Biochemist: The target is an autophagy-related protein from Pentapetalae: MAKSSFKLEHPLERRLAESARIREKYPDRIPVIVEKAEKTDVPDIDKKKYLVPADLSVGQFVYVVRKRIKLSAEKAIFVFVKNTLPPTGALMSAIYEENKDEDGFLYMTYSGENTFGWSF

The starting minibinder is: QNRRERIRQLIREYVEDFIIFLILLRELARATDPEERRRIIEEMEDVAEDMDSILLWLAVLLEEESDEDSDDDQ

Modelled complex:
């Protein structure tokens, strides 16, 4: 079972309504949920929900995630979509259209370990 | 350049949101119907969420602009 706390705390009907309202009122924003991967020692993020300008890159978003978890400069962070690292140069709008959940949110997971190609 | 244009665009969007927020605040102060008040609060929450997001992205773009200006001076 996926361990998304956002999905556990909010019923699907409510999540659908919220994402639809965001997309209708702010069509240039991507609604994103960021959560920590289970088996990692990086700090928890203090904000899970982000309205991301559609024309920002994945790399710019990852930079924001690093700042929010206050990770020291020498430590790496990896941000996954469906267990895959998205290209840092990709637009968030492209990632969203390809990977959005049934509830209209894009779910991303961060970890201190790069497990791409080495699934646990 | 493109970054400066996007900074200006985000600033304009922030100002627009702030004006909308002030209008909603005034409407809330005058509203007495509970369902109308709930709806106004929800709209204010949506606007505040977008304002918060704009500030976040402005911080990113402004930091990048500062780095670029420093490098250009070299």
């Amino acid at each position: 079972m996926a361990k998304s706390s956002f999905k556990l705390e909010h019923p699907l009907e409510r999540r659908l309504a919220e994402s639809a309202r965001i997309r209708e009122k702010y069509p240039d924003r991507i609604p994103v949920i960021v959560e920590k991967a289970e088996k990692t020692d990086v700090p928890d993020i203090d904000k899970k929900k982000y309205l991301v300008p559609a024309d920002l890159s994945v790399g710019q978003f990852v930079y924001v995630v690093r700042k929010r978890i206050k990770l020291s400069a020498e430590k790496a962070i990896f941000v996954f979509v469906k267990n895959t690292l998205p290209p840092t140069g990709a637009l968030m709008s492209a990632i969203y259209e390809e990977n959005k959940d049934e509830d209209g949110f894009l779910y991303m997971t961060y970890s201190g370990e790069n497990t791409f190609g080495w699934s646990f | 350049q493109n970054r400066r244009e996007r900074i200006r665009q985000l600033i304009r969007e922030y100002v627009e949101d702030f004006i909308i927020f002030l209008i909603l605040l005034r409407e809330l102060a005058r509203a007495t119907d509970p369902e109308e008040r709930r709806r106004i609060i929800e709209e204010m929450e949506d606007v505040a969420e977008d304002m918060d997001s704009i500030l976040l992205w402005l911080a990113v773009l402004l930091e990048e602009e500062s780095d670029e200006d420093s490098d250009d001076d070299q």

Structural biologist: All structures and binding outcomes here are computer predictions, not measurements.

Biochemist: What does W57R do to the binder?

Structural biologist: It is predicted to be damaging. Trp57 nestles among the target's Val52, Pro53, Leu56, Phe61 and Val64 and hydrogen-bonds to the Leu51 backbone. Arginine gains a salt bridge to target Asp55, but keeps only Pro53 and Leu56 as the binder shifts. The charge pair probably cannot repay the lost hydrophobic burial. The starting design remains the current lead.

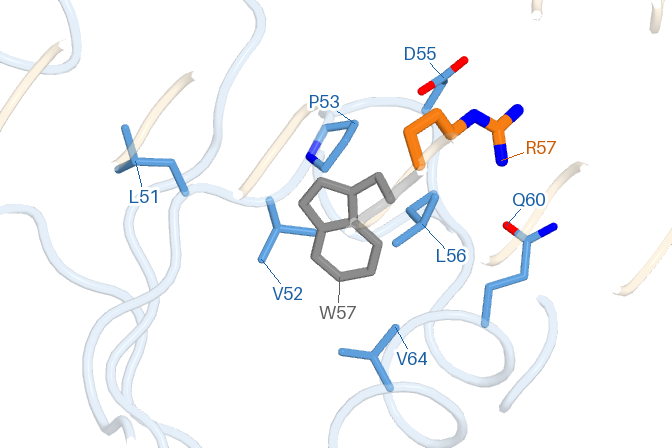
W57R near target Leu51, Pro53, Asp55 and Leu56, with the old side chain gray, the new one orange and target residues blue. The close-ups each come from a single predicted structure, whose polar contacts are dashed; the text counts only contacts that most of the models share.

Biochemist: What about E49L with D50M, in the second helix?

Structural biologist: The predicted effect is positive, and both carry forward. Leu49 lies against target Lys49 and Leu51, as the glutamate did. Met50 keeps target Tyr26 and trades a salt bridge with Arg29 for packing. Nonpolar side chains plausibly suit these surfaces better, though neither mutation can be credited alone. The binder also moves: its Asp52 now pairs with target Arg68, and its Trp57 withdraws to the hydrophobic patch's edge, near target Asp55.

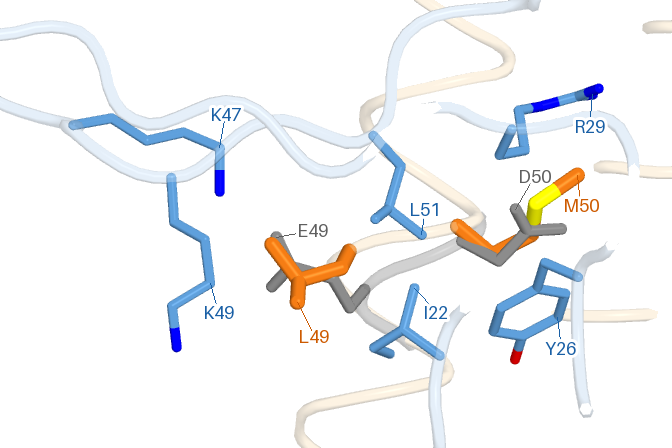
E49L and D50M with target Tyr26, Arg29, Lys49 and Leu51.

Biochemist: How do R6Q and E64Q fare together?

Structural biologist: This variant is predicted to be damaging. Gln64 loses the glutamate's hydrogen bond to target Gln60, and position 6, in the binder's first helix, gives up a faint contact with target Asp55. Either loss could contribute.

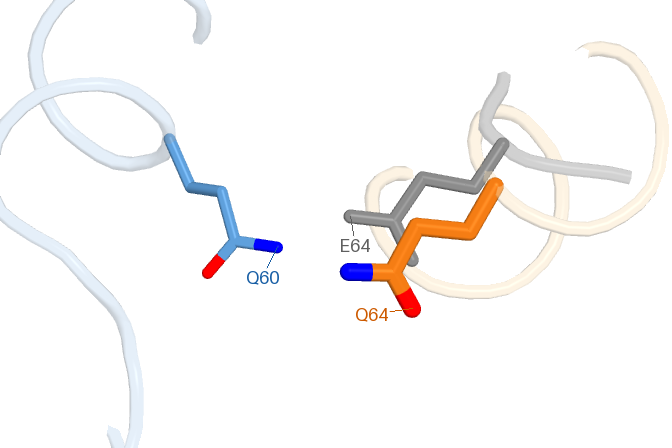
E64Q beside target Gln60.

Biochemist: And L49K?

Structural biologist: Its predicted effect is strongly negative. No reliable bound arrangement emerges, so I can only infer why. Lysine replaces a hydrophobic partner for target Leu51 and would bring a positive charge up to the target's own Lys49.

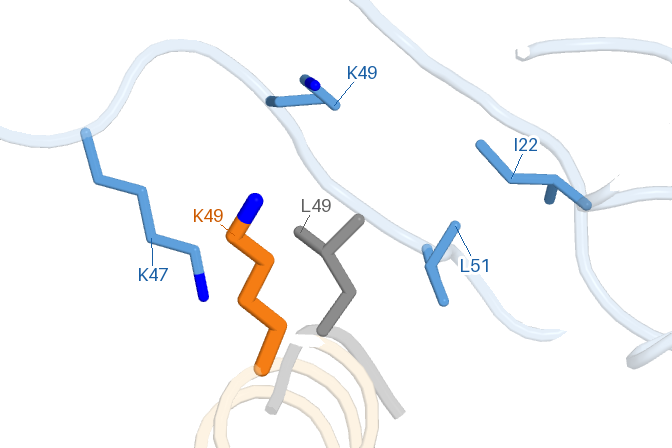
L49K with target Lys47, Lys49 and Leu51.

Biochemist: Suppose E43R, D46Q and L49M are combined.

Structural biologist: That is predicted to be very damaging, with no dependable placement of the binder. In the current lead, Asp46 forms salt bridges with target Arg21 and Lys25, and Glu43 grazes that lysine. Removing both acids and adding arginine probably suits this basic patch poorly. The methionine's share cannot be separated out.

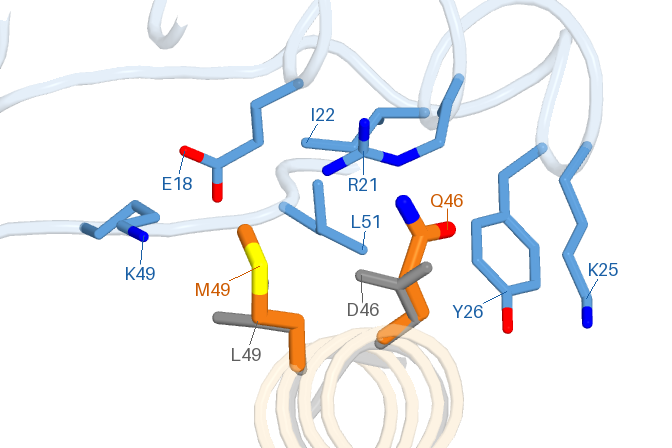
L49M and D46Q with target Arg21, Lys25, Lys49 and Leu51.

Biochemist: What happens with D46E, S53F and W57M?

Structural biologist: The predicted effect is sharply negative. Phe53 reaches the target's hydrophobic patch around Phe61, but sacrifices serine's hydrogen bonds to target Arg29 and the Leu51 backbone. Met57 retains only target Leu56. The longer Glu46 loses target Lys25 and approaches the like-charged Glu18. The binder shifts too, so there are several plausible causes.

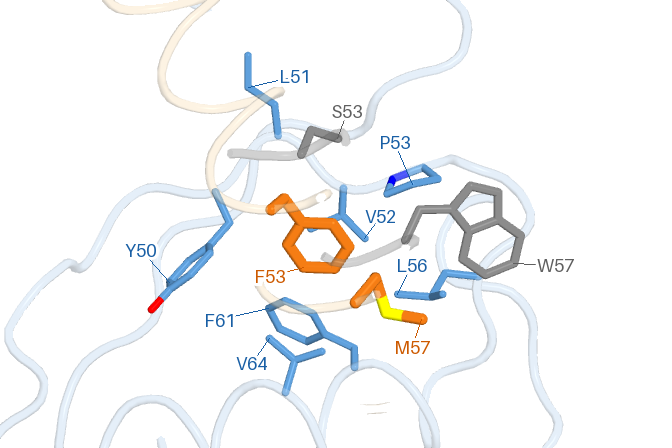
S53F and W57M among target Tyr50, Leu51, Leu56 and Phe61.

Biochemist: How about R6M, E43R and D52N?

Structural biologist: Together they are predicted to be highly damaging. Asn52 still rests against target Lys47 but lacks the charge to bridge to Arg68. Arg43 puts a positive charge near target Lys25, which loses its salt bridge with binder Asp46, and Met6 has no lasting contact. Poorer charge matching is a likely explanation.

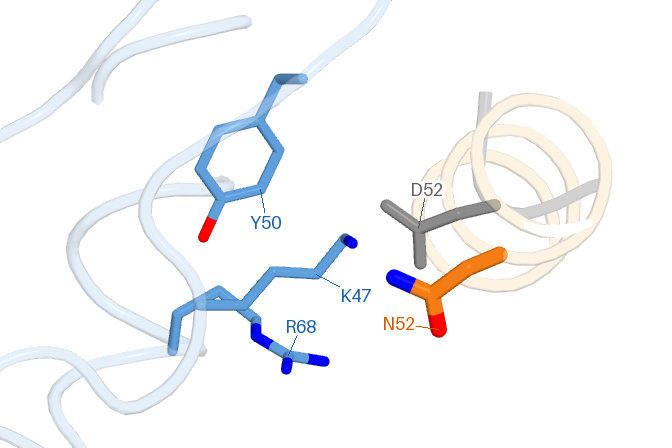
D52N with target Lys47, Tyr50 and Arg68.

Biochemist: What does E43Y do on its own?

Structural biologist: It has a negative predicted effect. Glutamate and tyrosine both merely brush target Lys25, so the contacts do not explain it. The acid may supply some longer-range attraction.

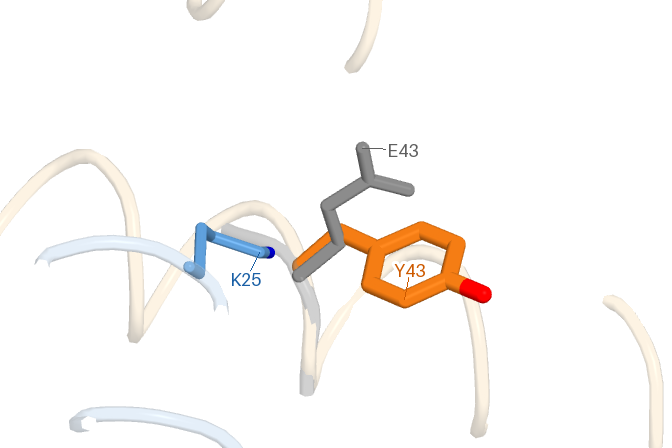
E43Y beside target Lys25.

Biochemist: And E64L?

Structural biologist: This mutation is predicted to be advantageous and joins the current lead. Leu64 exchanges the hydrogen bond to target Gln60 for contact with Tyr63, while binder Leu56 gains target Pro53 and Phe61. Glutamine also lost that bond, but leucine seems to offer something in return: a nonpolar surface against an aromatic residue.

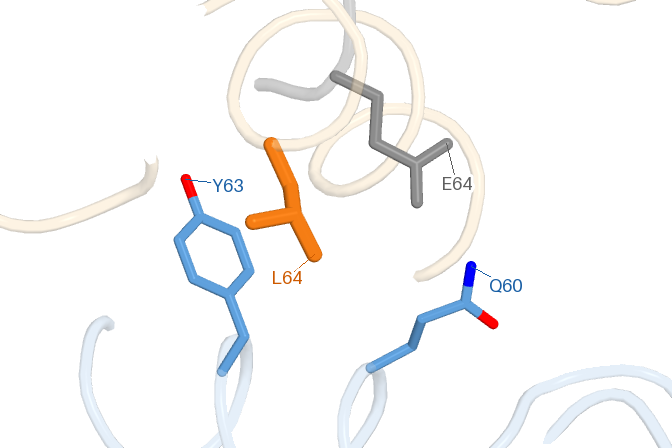
E64L with target Gln60 and Tyr63, the old binder superimposed on the new pose.

Biochemist: What comes of T32S with D52G?

Structural biologist: The pair is predicted to be severely damaging. Binder position 32 lies in a loop and makes no stable target contact either way. Gly52 loses the salt bridge to target Arg68 and most of the contact with Lys47, and glycine also tends to destabilize helices. That makes D52G the likelier cause, though it is not isolated.

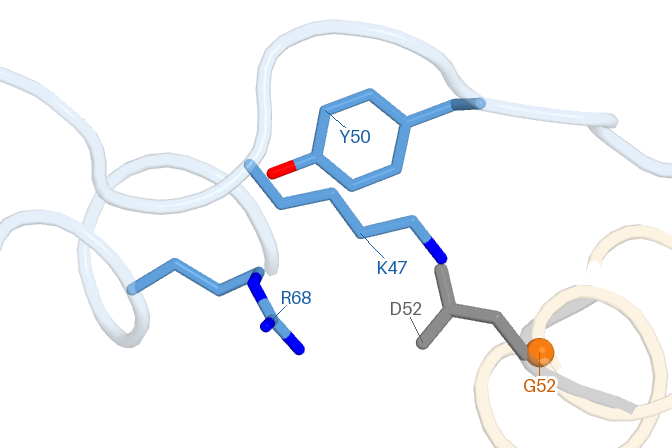
D52G with target Lys47, Tyr50 and Arg68.

Biochemist: And R6Y with E43Q?

Structural biologist: Here the predicted effect is strongly negative. Tyr6 loses arginine's marginal contact with target Asp55, while Gln43 still skims target Lys25. Elsewhere, binder Trp57 loses a hydrogen bond to target Asp55, and binder Leu56 parts from target Pro53. These modest changes do not fully account for so large an effect.

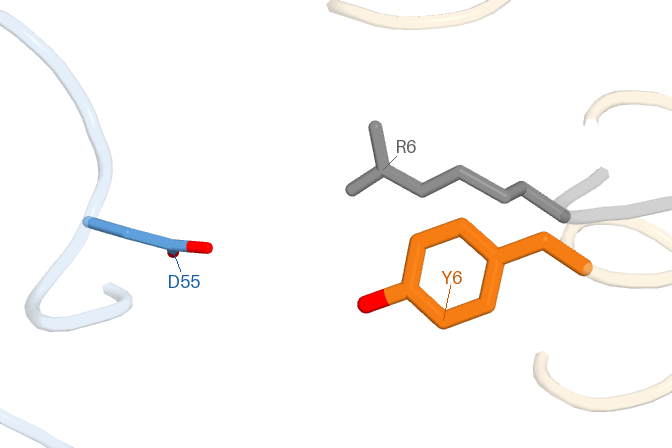
R6Y near target Asp55.

Biochemist: What does E63W do?

Structural biologist: It is predicted to be very damaging. Glu63 hydrogen-bonds to target Tyr63 and forms a salt bridge with Lys67. Tryptophan touches both but makes neither polar interaction, and binder Leu56 loses target Val52, Pro53 and Phe61. Bulk is apparently no substitute for the carboxylate here.

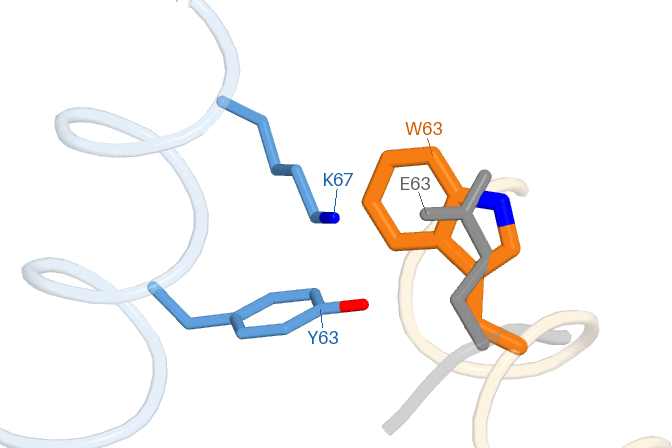
E63W with target Tyr63 and Lys67.

Biochemist: What if V15E is paired with W57R?

Structural biologist: The variant is predicted to be tolerated, with no clear change, so the current lead stands. Binder position 15 makes no lasting target contact. Arg57 keeps target Pro53, loses target Leu56 and turns a hydrogen bond with Asp55 into a salt bridge. Unlike in the starting design, the tryptophan already sits at the edge of the hydrophobic patch, so replacing it probably costs less.

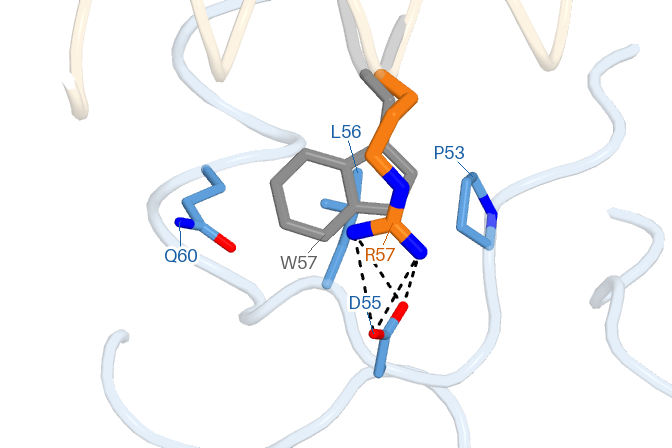
W57R with target Pro53, Asp55 and Leu56.

Biochemist: How do E42V, E43R and A59P fare?

Structural biologist: Their predicted effect is heavily negative. Val42 still touches target Arg21 but forfeits the salt bridge. Arg43 again sits near target Lys25, whose bridge to binder Asp46 disappears. Pro59 loses alanine's light contact with target Tyr63 and Val64 and may distort the binder's helix. Any of these could matter.

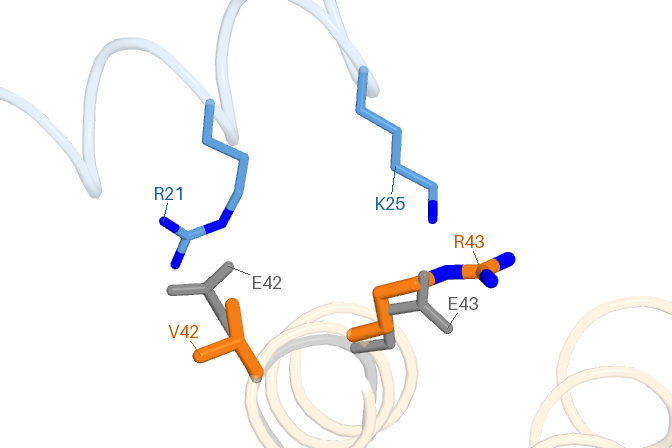
E42V and E43R with target Arg21 and Lys25.

Biochemist: What about L56I, W57R and A59T?

Structural biologist: The combination is predicted to be advantageous and becomes the current lead. Thr59 settles against target Tyr63 and Val64, which alanine hardly reached. Arg57 pairs with target Asp55, despite lying near the positive Arg29. Ile56 keeps only target Val64 from leucine's broad hydrophobic contacts, while binder Val60 gains target Leu56. The new contacts seem to outweigh the losses, but no single mutation can take the credit.

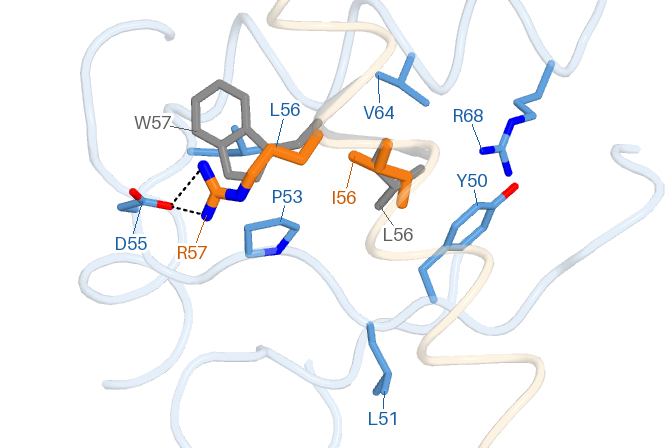
L56I and W57R with target Pro53, Asp55, Leu56 and Val64.

Biochemist: And E27Q?

Structural biologist: The predicted effect is neutral, and it is not kept. Neither side chain at this first-helix position engages the target.

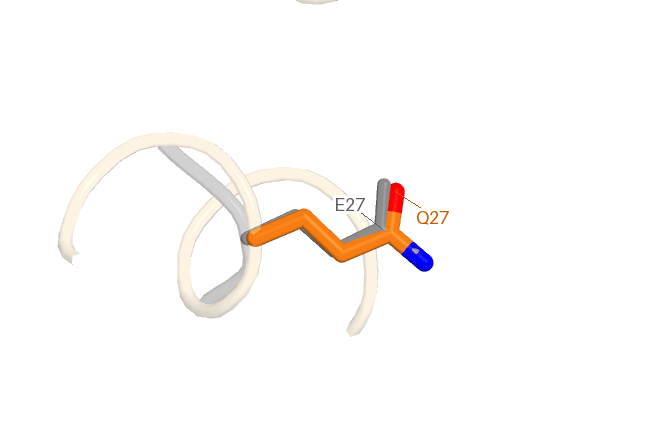
E27Q, with no target residue near enough to draw.

Biochemist: What does D69E do?

Structural biologist: It is predicted to be tolerated, without a gain, so Asp69 stays. This binder loop position keeps its charge and has no steady partner on the target with either acid.

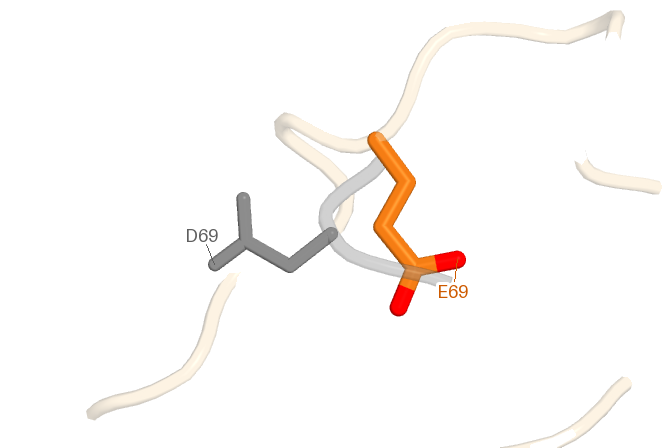
D69E, with no target residue in drawing range.

Biochemist: How does D46Q fare alone?

Structural biologist: It is predicted to be severely damaging, and no trustworthy complex emerges. Asp46 touches target Ile22 and bridges to Arg21 and Lys25, which a neutral amide cannot do. With the mutation now isolated, that charge looks important. The earlier glutamate variant suggests that length matters too, although it carried other mutations.

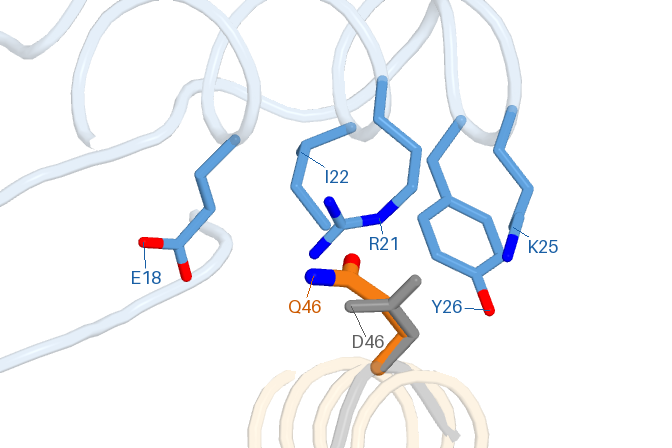
D46Q with target Arg21, Ile22 and Lys25, the variant superimposed on the earlier design's pose.

Biochemist: And I40L with E43D?

Structural biologist: The predicted effect is about neutral, so neither is adopted. Binder position 40 stays out of the interface. Asp43 forms a salt bridge with target Lys25, whereas Glu43 in the current lead has no stable contact. That bridge brings no evident benefit, perhaps because a nearby negative charge is enough.

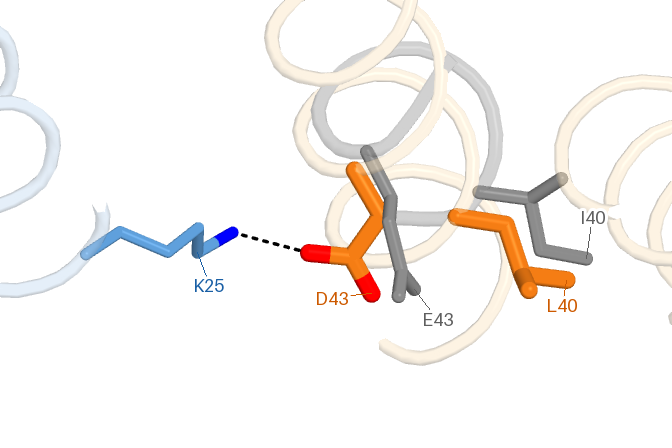
E43D and I40L, with target Lys25.

Biochemist: Which design is best overall?

Structural biologist: The one carrying E49L, D50M, L56I, W57R, A59T and E64L. It is predicted to bind far better than the start, with a confidently modelled interface: QNRRERIRQLIREYVEDFIIFLILLRELARATDPEERRRIIEEMEDVALMMDSILIRLTVLLELESDEDSDDDQ

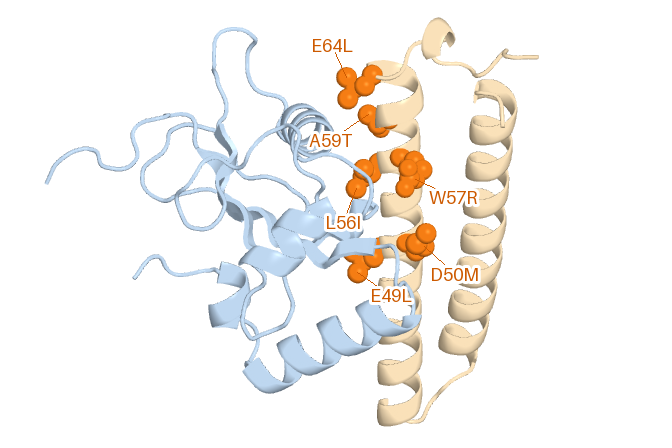
The final complex, with the target pale blue, the binder pale orange and side chains that differ from the start as orange spheres.

Biochemist: So what does this target want from a binder?

Structural biologist: The predictions favor one helix that combines well-placed acids with nonpolar packing. Binder Asp46 meets target Arg21 and Lys25, Glu42 also meets Arg21, Asp52 meets Arg68, and Glu63 meets Tyr63 and Lys67. Single mutations support Asp46 and Glu63 most directly, and an acid also seems preferred at binder position 43.

Among those acids, the favored binder has hydrophobic Leu49 against target Lys49 and Leu51, Met50 against Tyr26, Ile56 against Val64, Val60 against Leu56, and Leu64 against Tyr63, with Thr59 packing alongside. Its small Ser53 hydrogen-bonds to target Arg29 and the Leu51 backbone. Position 57 depends on context: tryptophan is preferred when it reaches into the hydrophobic patch, while arginine works at the edge beside target Asp55.

The predictions argue against neutralizing the interface acids or putting lysine at binder position 49. Arginine at 43, phenylalanine at 53, glycine or proline in the binding helix, and replacing binder Arg6 also look unfavorable, though that evidence comes only from combined mutations.